# Substitutions in a minibinder against a Hint domain-containing protein

The target is a Hedgehog/Intein (Hint) domain-containing protein from Pseudomonadota, and the sequence used may be a single domain of it. Its binding site is a surface of strands and loops that offers hydrophobic side chains, exposed backbone and a few charged groups.

Target sequence: MTDRFASRHATLTSPAYDGFPITTSDAAPVLEVTRAIYVGVAGDLTTTFASGETVTFQNVAAGTILPIRISHVLATGTTADALVGLI

Starting minibinder, 93 residues: SNMSYLGFSEEEMKDLYEFGKTFDKIAKAVKRGEKSLEEALEEIMPELERLKKEGKAKSALLGLLSIQSLIRKDPEKGEKLRRELLKAMFENQ

A model of the two together, with the target as the first chain:
């Protein structure tokens, strides 16, 4: 089934078809709920999942793709940088 | 491969990890004032060009977006560098 007009409803196993740079914010959500996040600079990563739960991933290595669906990357508690949201 | 992840092969994911180690070192040197953005770009470009030449365009694009995310704090200079990177990565093929 092809759904060219729906939003990007993809599973974690589907190919990512777009990405966007992420700026951390304690208030504003990311552009779109992600399927994954790429971490360009190592550090701690504090995210709010689409479900509403906020979690800190400690010491995420640079070059890591985390397969998480998040709505926020918080400035507080995030020392990782060069973040890219994948959808 | 059936092990692809968001459209990245295991080889591409390993390449992104290795790129990340180099990028992380360079980006932190920029944040500490030990290296300019231009110097950092000159050190990073060979890695991106290698990925492109090896047919790993998705990985090269991800690296470029990661660079863009990092340099958005200087929008004027960052946008110029991003355009130059995109031109180099995708118009020379």
């Amino acid at each position: 089934m092809t759904d060219r007009f729906a939003s990007r409803h993809a599973t974690l196993t589907s190919p990512a078809y777009d990405g966007f740079p992420i700026t951390t914010s304690d208030a504003a959500p990311v552009l779109e709920v992600t399927r994954a996040i790429y971490v360009g600079v190592a550090g701690d990563l504090t995210t709010t999942f689409a479900s509403g739960e906020t979690v800190t991933f400690q010491n995420v290595a640079a070059g890591t793709i985390l397969p998480i669906r998040i709505s926020h990357v918080l400035a507080t508690g995030t020392t990782a940088d060069a973040l890219v949201g994948l959808i | 491969s059936n092990m692809s992840y968001l459209g990245f092969s295991e080889e591409e994911m390993k390449d992104l990890y290795e790129f990340g180690k180099t990028f992380d070192k360079i980006a932190k040197a920029v944040k500490r004032g030990e290296k300019s953005l231009e110097e950092a770009l000159e050190e990073i470009m060979p890695e991106l060009e290698r990925l492109k030449k090896e047919g790993k365009a998705k990985s090269a694009l991800l690296g470029l977006l990661s660079i863009q995310s990092l340099i958005r704090k200087d929008p004027e200079k960052g946008e110029k560098l991003r355009r130059e990177l995109l031109k180099a990565m995708f118009e020379n093929q």

Every structure and binding outcome here is predicted from a modeled interface, not measured.

At the start, binder helix 1 lies against target Y38, G40, V41, A42 and A62. Helix 3 covers target G19, P21, I22 and the stretch from D81 to V84, while the binder's N-terminal loop reaches target R35, A36, I65 and P67. Each design is compared with the parent sequence, meaning the best design up to that point. All substitutions are in the binder, and target residues are always identified as such.

## F8I

For the F8I variant, the predicted strength of binding grows. In the N-terminal loop, F8 rests against target I65. Isoleucine keeps that contact and adds target Y17. Elsewhere, binder Y17 gains target G63, and L62 leaves target Y38. A compact, branched hydrophobic side chain may fit this patch better than a flat ring. F8I is carried forward.

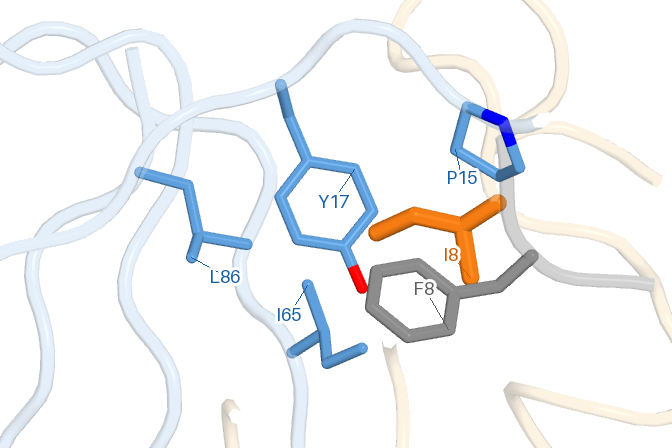
F8I near target P15, Y17, I65 and L86, with the old side chain in gray, the new one in orange and target residues in blue. Throughout, dashed lines are the polar contacts of just the one model drawn; the text follows the consensus of the predictions, so the two can differ.

## M45L/L65A

It seems that M45L/L65A, when placed in the parent sequence, is highly unfavorable to predicted binding. M45 in helix 2 has no lasting contact with the target, whereas L65 in helix 3 lies over target G19 and V84. The variant cannot be placed reliably on the target. Alanine may leave a hydrophobic gap at position 65, although an effect of M45L on the binder's fold cannot be excluded. Neither substitution is kept.

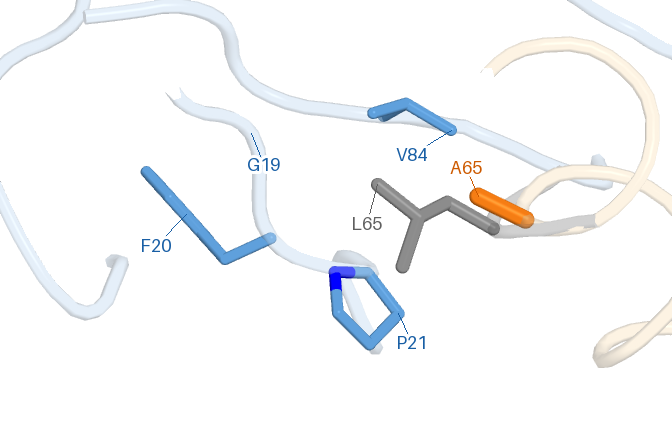
L65A overlaid on the parent pose, with target G19, F20, P21 and V84.

## I8E/L65M

With I8E/L65M, the modeled hold of the binder on the target loosens greatly. In the parent sequence, I8 meets target Y17 and I65, and L65 meets target G19 and V84. No dependable arrangement emerges for the variant. Glutamate brings charge to a hydrophobic patch, and methionine is more flexible than leucine, so either or both could be responsible. The pair is dropped.

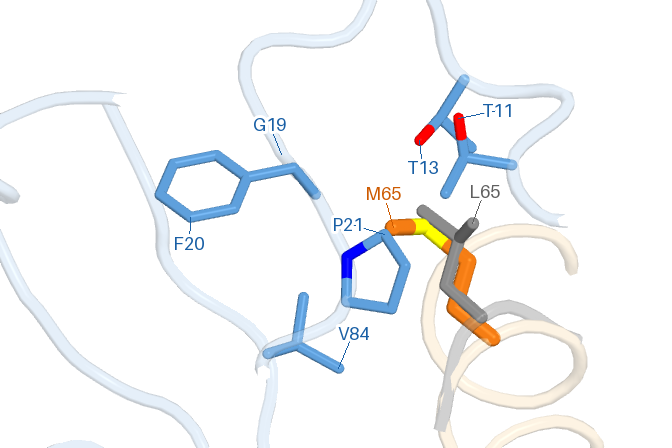
L65M with target T11, T13, G19, F20, P21 and V84.

## G20V

Assuming the binder acquires G20V, the complex with the target is expected to be much less stable. G20 in helix 1 only grazes target Y38, G40, A62 and G63, and the valine variant has no well-defined binding position. The lack of a side chain probably lets the helix approach closely, leaving no room for valine. G20 stays.

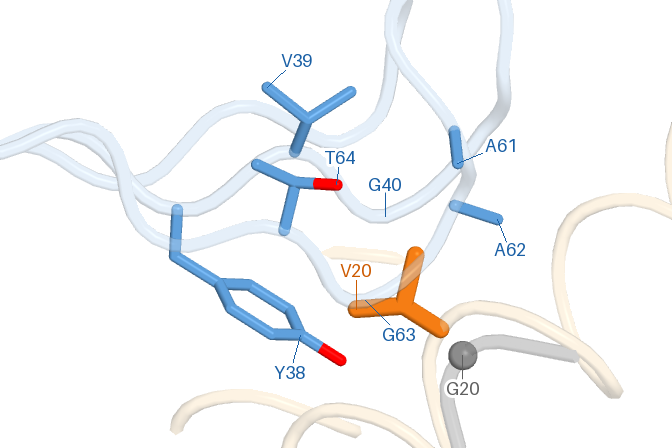
G20V overlaid on the parent pose, with target Y38, G40, A62, G63 and their neighbors.

## D24S

For the D24S variant, the computed strength of binding shrinks. D24 in helix 1 sits against target V41 and A62 and forms a hydrogen bond with the backbone of target A42. Serine retains only a glancing contact with target A62. Its hydroxyl can form hydrogen bonds, but the side chain is apparently too short to make this one. D24 is retained.

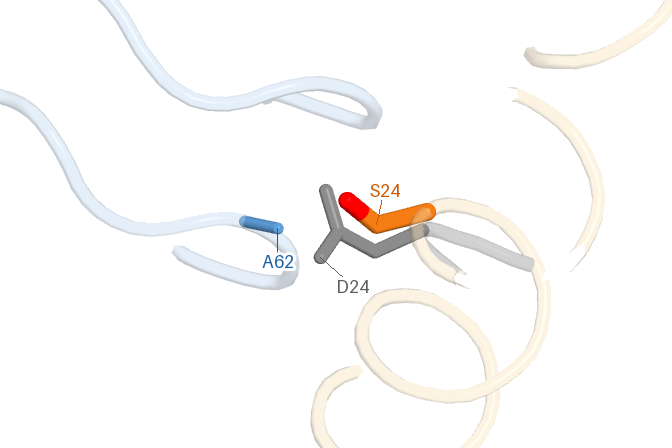
D24S beside target A62, with the parent binder overlaid on the new pose.

## L62E

Placed in the parent sequence, L62E appears strongly unfavorable to modeled binding. L62 in helix 3 nestles against target Y17 and L86, and with glutamate the binder's placement becomes uncertain. A likely reason is the cost of stripping water from a carboxylate among largely nonpolar neighbors. The substitution is not kept.

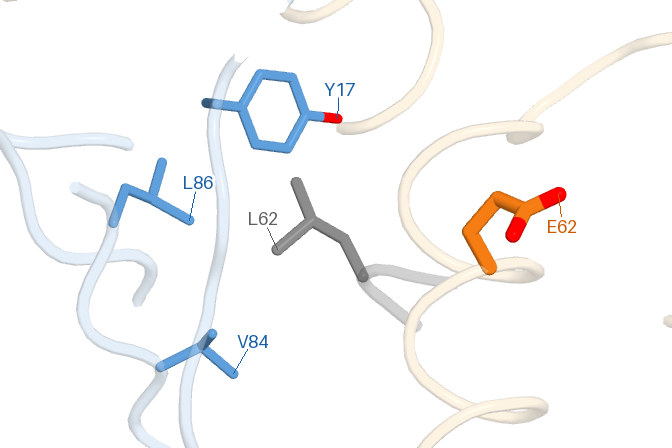
L62E overlaid on the parent pose, with target Y17, V84 and L86.

## D24Q

With D24Q, the binder's predicted hold on the target loosens sharply. Aspartate contacts target V41 and A62 and bonds to the backbone of target A42, whereas glutamine yields no trustworthy complex. Since the shorter serine and the longer glutamine both fall behind, polarity alone seems insufficient, and the site may need the length or charge of aspartate. The parent sequence is unchanged.

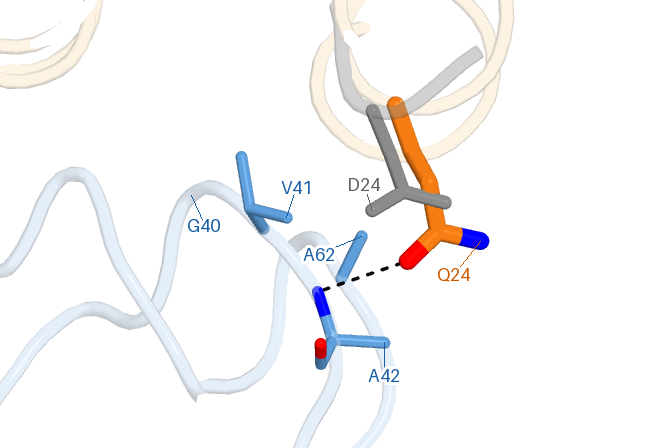
D24Q with target G40, V41, A42 and A62.

## S69E

If the binder acquires S69E, the complex is predicted to be less stable. S69 in helix 3 touches target P21 and A82 and forms hydrogen bonds to the backbone of target I22 and L83. Glutamate keeps the packing but loses those bonds, and neighboring L70 separates from target D81 and A82. A carboxylate cannot normally donate a hydrogen bond as serine does, and the extra length may push the helix away. S69E is set aside.

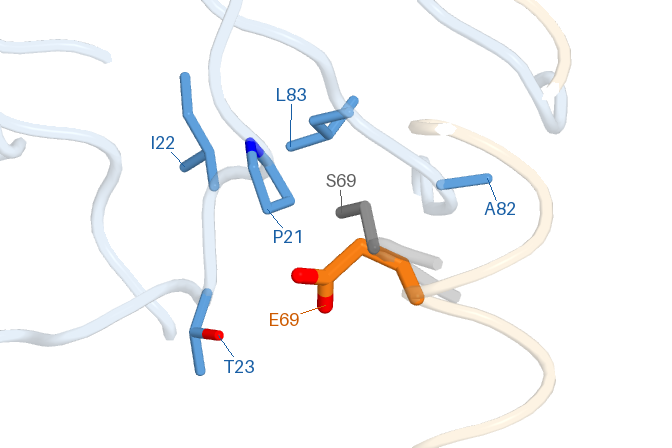
S69E with target P21, I22, T23, A82 and L83.

## S69Q

For the S69Q variant, the modeled strength of binding falls. Glutamine preserves the contacts with target P21 and A82 and the bond to target I22, but not the bond to target L83. L70 again leaves target D81 and A82, and S66 leaves target Y38. Because a neutral side chain disturbs L70 much as glutamate does, size is a more likely common cause than charge. S69 stays.

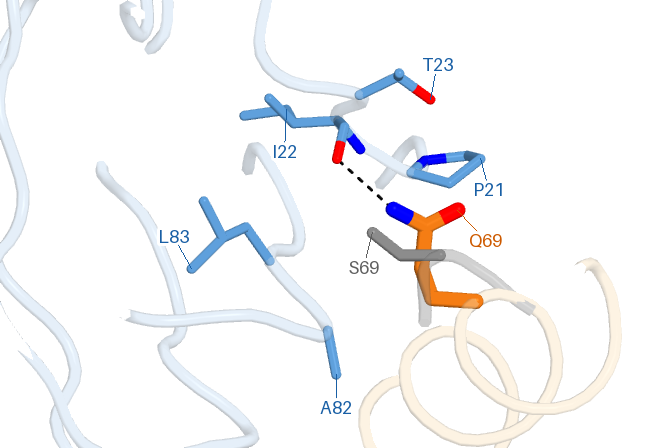
S69Q with target P21, I22, T23, A82 and L83.

## A27F/L61F

It seems that A27F/L61F, when placed in the parent sequence, is favorable to predicted binding. Position 27 in helix 1 only brushes target V41, whether as alanine or phenylalanine. In helix 3, L61 has no consistent partner on the target, but F61 reaches target Y17. This aromatic contact is a plausible source of the gain, although neither substitution is tested alone. Both are carried forward.

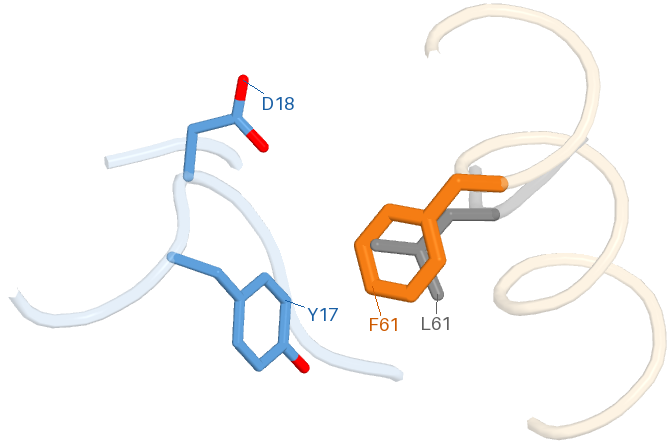
L61F near target Y17 and D18, with the parent binder overlaid on the new pose.

## R72D

With R72D, the computed hold of the binder on the target loosens. R72 in helix 3 lies against target P21, while aspartate makes no lasting contact, and the binder shifts. F27 gains target V41 and D81, but S66 loses its bond to the backbone of target A82, and S69 loses target P21 and its bond to target I22. The long arginine side chain may help seat this helix against the proline ring. R72 is retained.

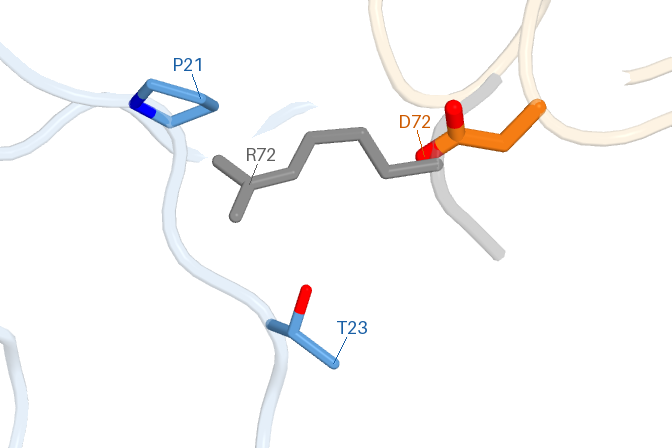
R72D with target P21 and T23.

## M3E

Assuming the binder acquires M3E, the modeled complex will be less stable. Neither methionine nor glutamate at this loop position steadily engages the target. Elsewhere, F27 gains target V41 and D81, and R72 forms a salt bridge with target D81. Meanwhile, S66 loses target Y38 and its bond to target A82, and S69 loses target P21. The contacts do not explain how position 3 causes these changes. M3E is dropped.

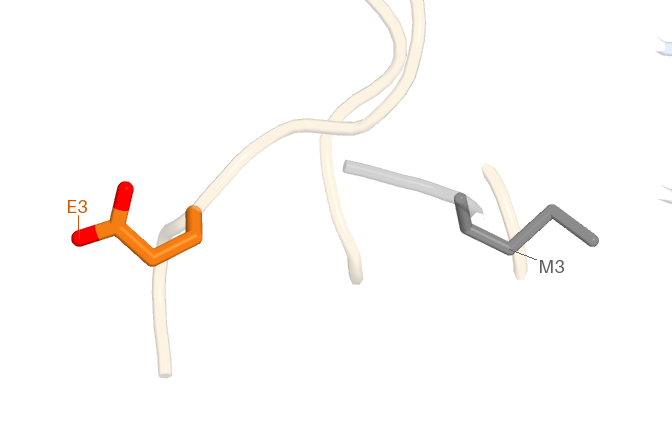
M3E with the parent binder overlaid on the new pose and no target residue near enough to draw.

## D24G

For the D24G variant, the predicted strength of binding shrinks greatly. In the parent sequence, D24 bonds to the backbone of target A42 and touches target A62. Glycine removes that side chain and may also weaken helix 1, and no reliable binding position is found. Aspartate thus outperforms serine, glutamine and glycine, and it stays.

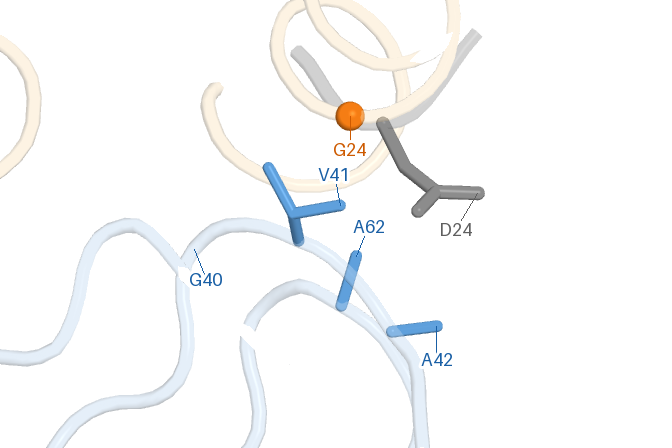
D24G with target G40, V41, A42 and A62.

## F23I

Introduced into the parent sequence, F23I appears favorable to computed binding. F23 in helix 1 covers target G40, V41 and A82. Isoleucine gives up target A82 but keeps the others. The backbone of G20 gains a hydrogen bond to target Y38, and L65 gains contact with target F20. The smaller hydrophobic side chain may allow both helices to settle more snugly. F23I is carried forward.

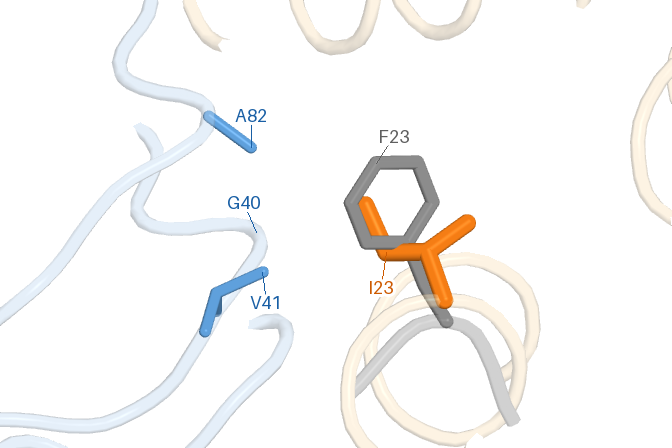
F23I with target G40, V41 and A82.

## L70K

With L70K, the binder's modeled hold on the target loosens markedly. L70 in helix 3 rests on target D81 and A82. Lysine forms a salt bridge with target D81 but loses target A82. I23 also leaves target V41, and the bonds from S66 and S69 to the backbone of target A82 and I22, respectively, disappear. The new charge pair apparently cannot replace the fit that leucine provides. L70 is retained.

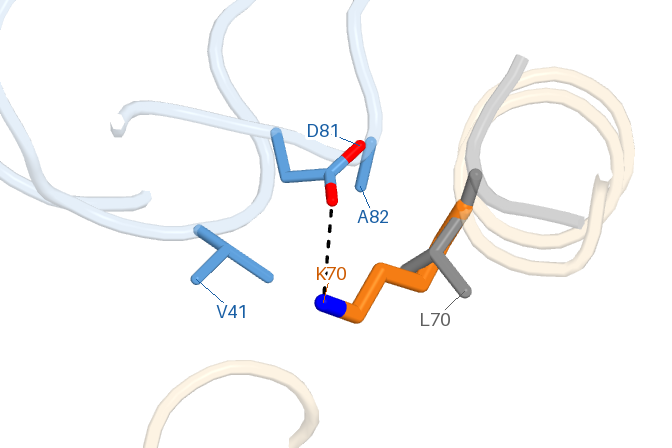
L70K with target V41, D81 and A82.

## G55L

Should the binder acquire G55L, the complex is expected to be far less stable. This loop position has no persistent target contact before or after. F27 gains target V41 while I23 loses it, and hydrogen bonds vanish between the Y5 backbone and target R35 and between S66 and target A82. Glycine may permit a turn that positions helix 3, but the contacts do not establish this. G55L is not kept.

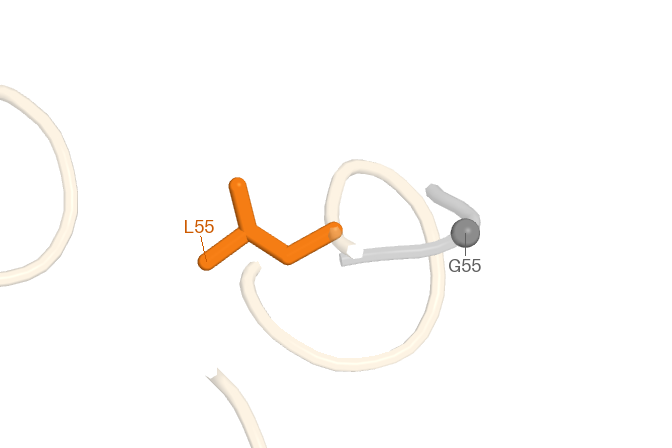
G55L with the parent binder overlaid on the new pose and no target residue near enough to draw.

## K58R

For the K58R variant, the predicted strength of binding persists at about the same level. K58 in helix 3 has no regular partner on the target, whereas arginine lies against target D18 and forms a salt bridge with it. Competition from water may leave this charge pair with little net benefit. The parent sequence keeps K58.

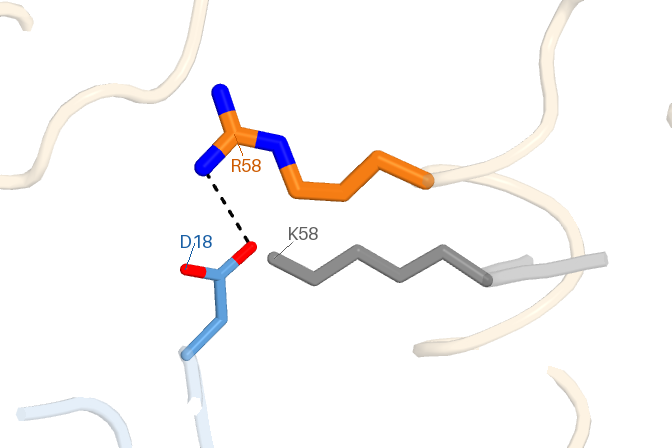
K58R with target D18.

## R82W

It seems that R82W, when placed in the parent sequence, is favorable to modeled binding. Binder position 82 lies in helix 4, where neither side chain steadily touches the target. L65 gains target P21, and L70 gains target V41. S69 trades its contact with target P21 and its bond to target I22 for a hydrogen bond to target D81, while S66 loses its bond to target A82. Tryptophan may alter packing within the binder, but the contacts give no clear cause. R82W is carried forward.

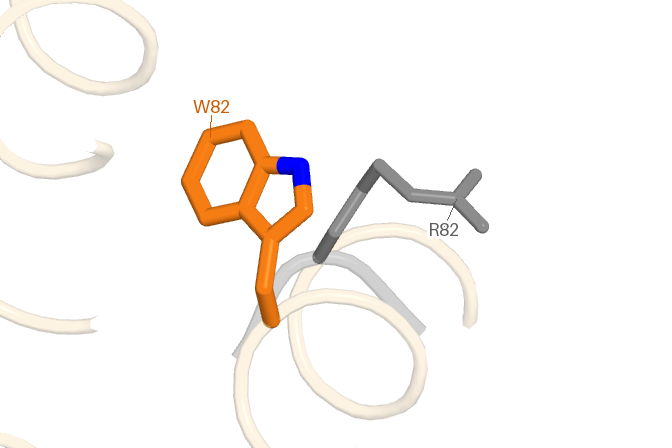
R82W with the parent binder overlaid on the new pose and no target residue near enough to draw.

## G20H

With G20H, the predicted hold of the binder on the target loosens greatly. In the parent sequence, the G20 backbone forms a hydrogen bond with target Y38. The histidine variant cannot be positioned with confidence. Valine and histidine differ in chemistry yet fare alike, which suggests a lack of space at this position. G20 stays.

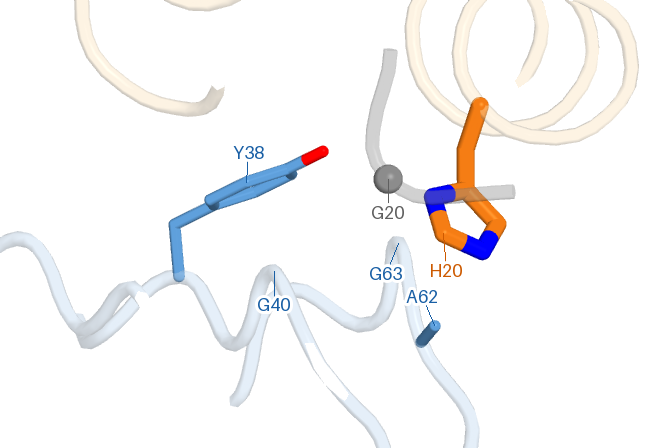
G20H with target Y38, G40, A62 and G63.

## F8I/F23I/A27F/L61F/R82W

The best design overall combines F8I/F23I/A27F/L61F/R82W. It is predicted to bind far better than the starting minibinder, and its interface is modeled with confidence.

Final sequence: SNMSYLGISEEEMKDLYEFGKTIDKIFKAVKRGEKSLEEALEEIMPELERLKKEGKAKSAFLGLLSIQSLIRKDPEKGEKLWRELLKAMFENQ

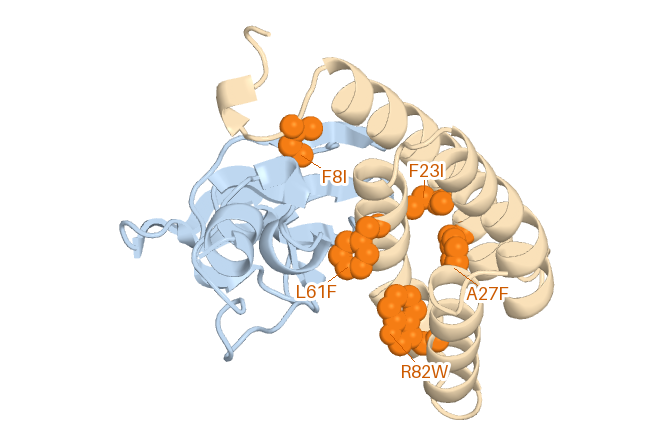
The whole final complex, with the target in pale blue, the binder in pale orange and side chains that differ from the start as orange spheres.

## What this target wants from a binder

The predictions favor a close-fitting helix 1. Glycine at position 20 lets the backbone approach target Y38, which L16 also engages. Isoleucine is preferred to phenylalanine at position 23, over target G40 and V41, and aspartate at position 24 reaches the backbone of target A42. In the preceding loop, the Y5 backbone bonds to target R35, and isoleucine suits position 8, ending up against target L86.

On helix 3, the predictions favor hydrophobic side chains around a small polar one. L62 meets target L86, L65 meets target F20, P21 and V84, and L70 meets target V41, D81 and A82. Serine is preferred at position 69, where it joins K73 in engaging target D81, and arginine does better than aspartate at position 72. Support for F27, F61 and L65 comes only from paired substitutions.

The predictions disfavor side chains at position 20, replacement of D24, longer residues at position 69 and charged replacements for L62 or L70. An added salt bridge does not by itself improve predicted binding. Away from the interface, the models prefer M3, G55 and W82 to the alternatives examined, so positions without target contacts cannot be assumed free to vary.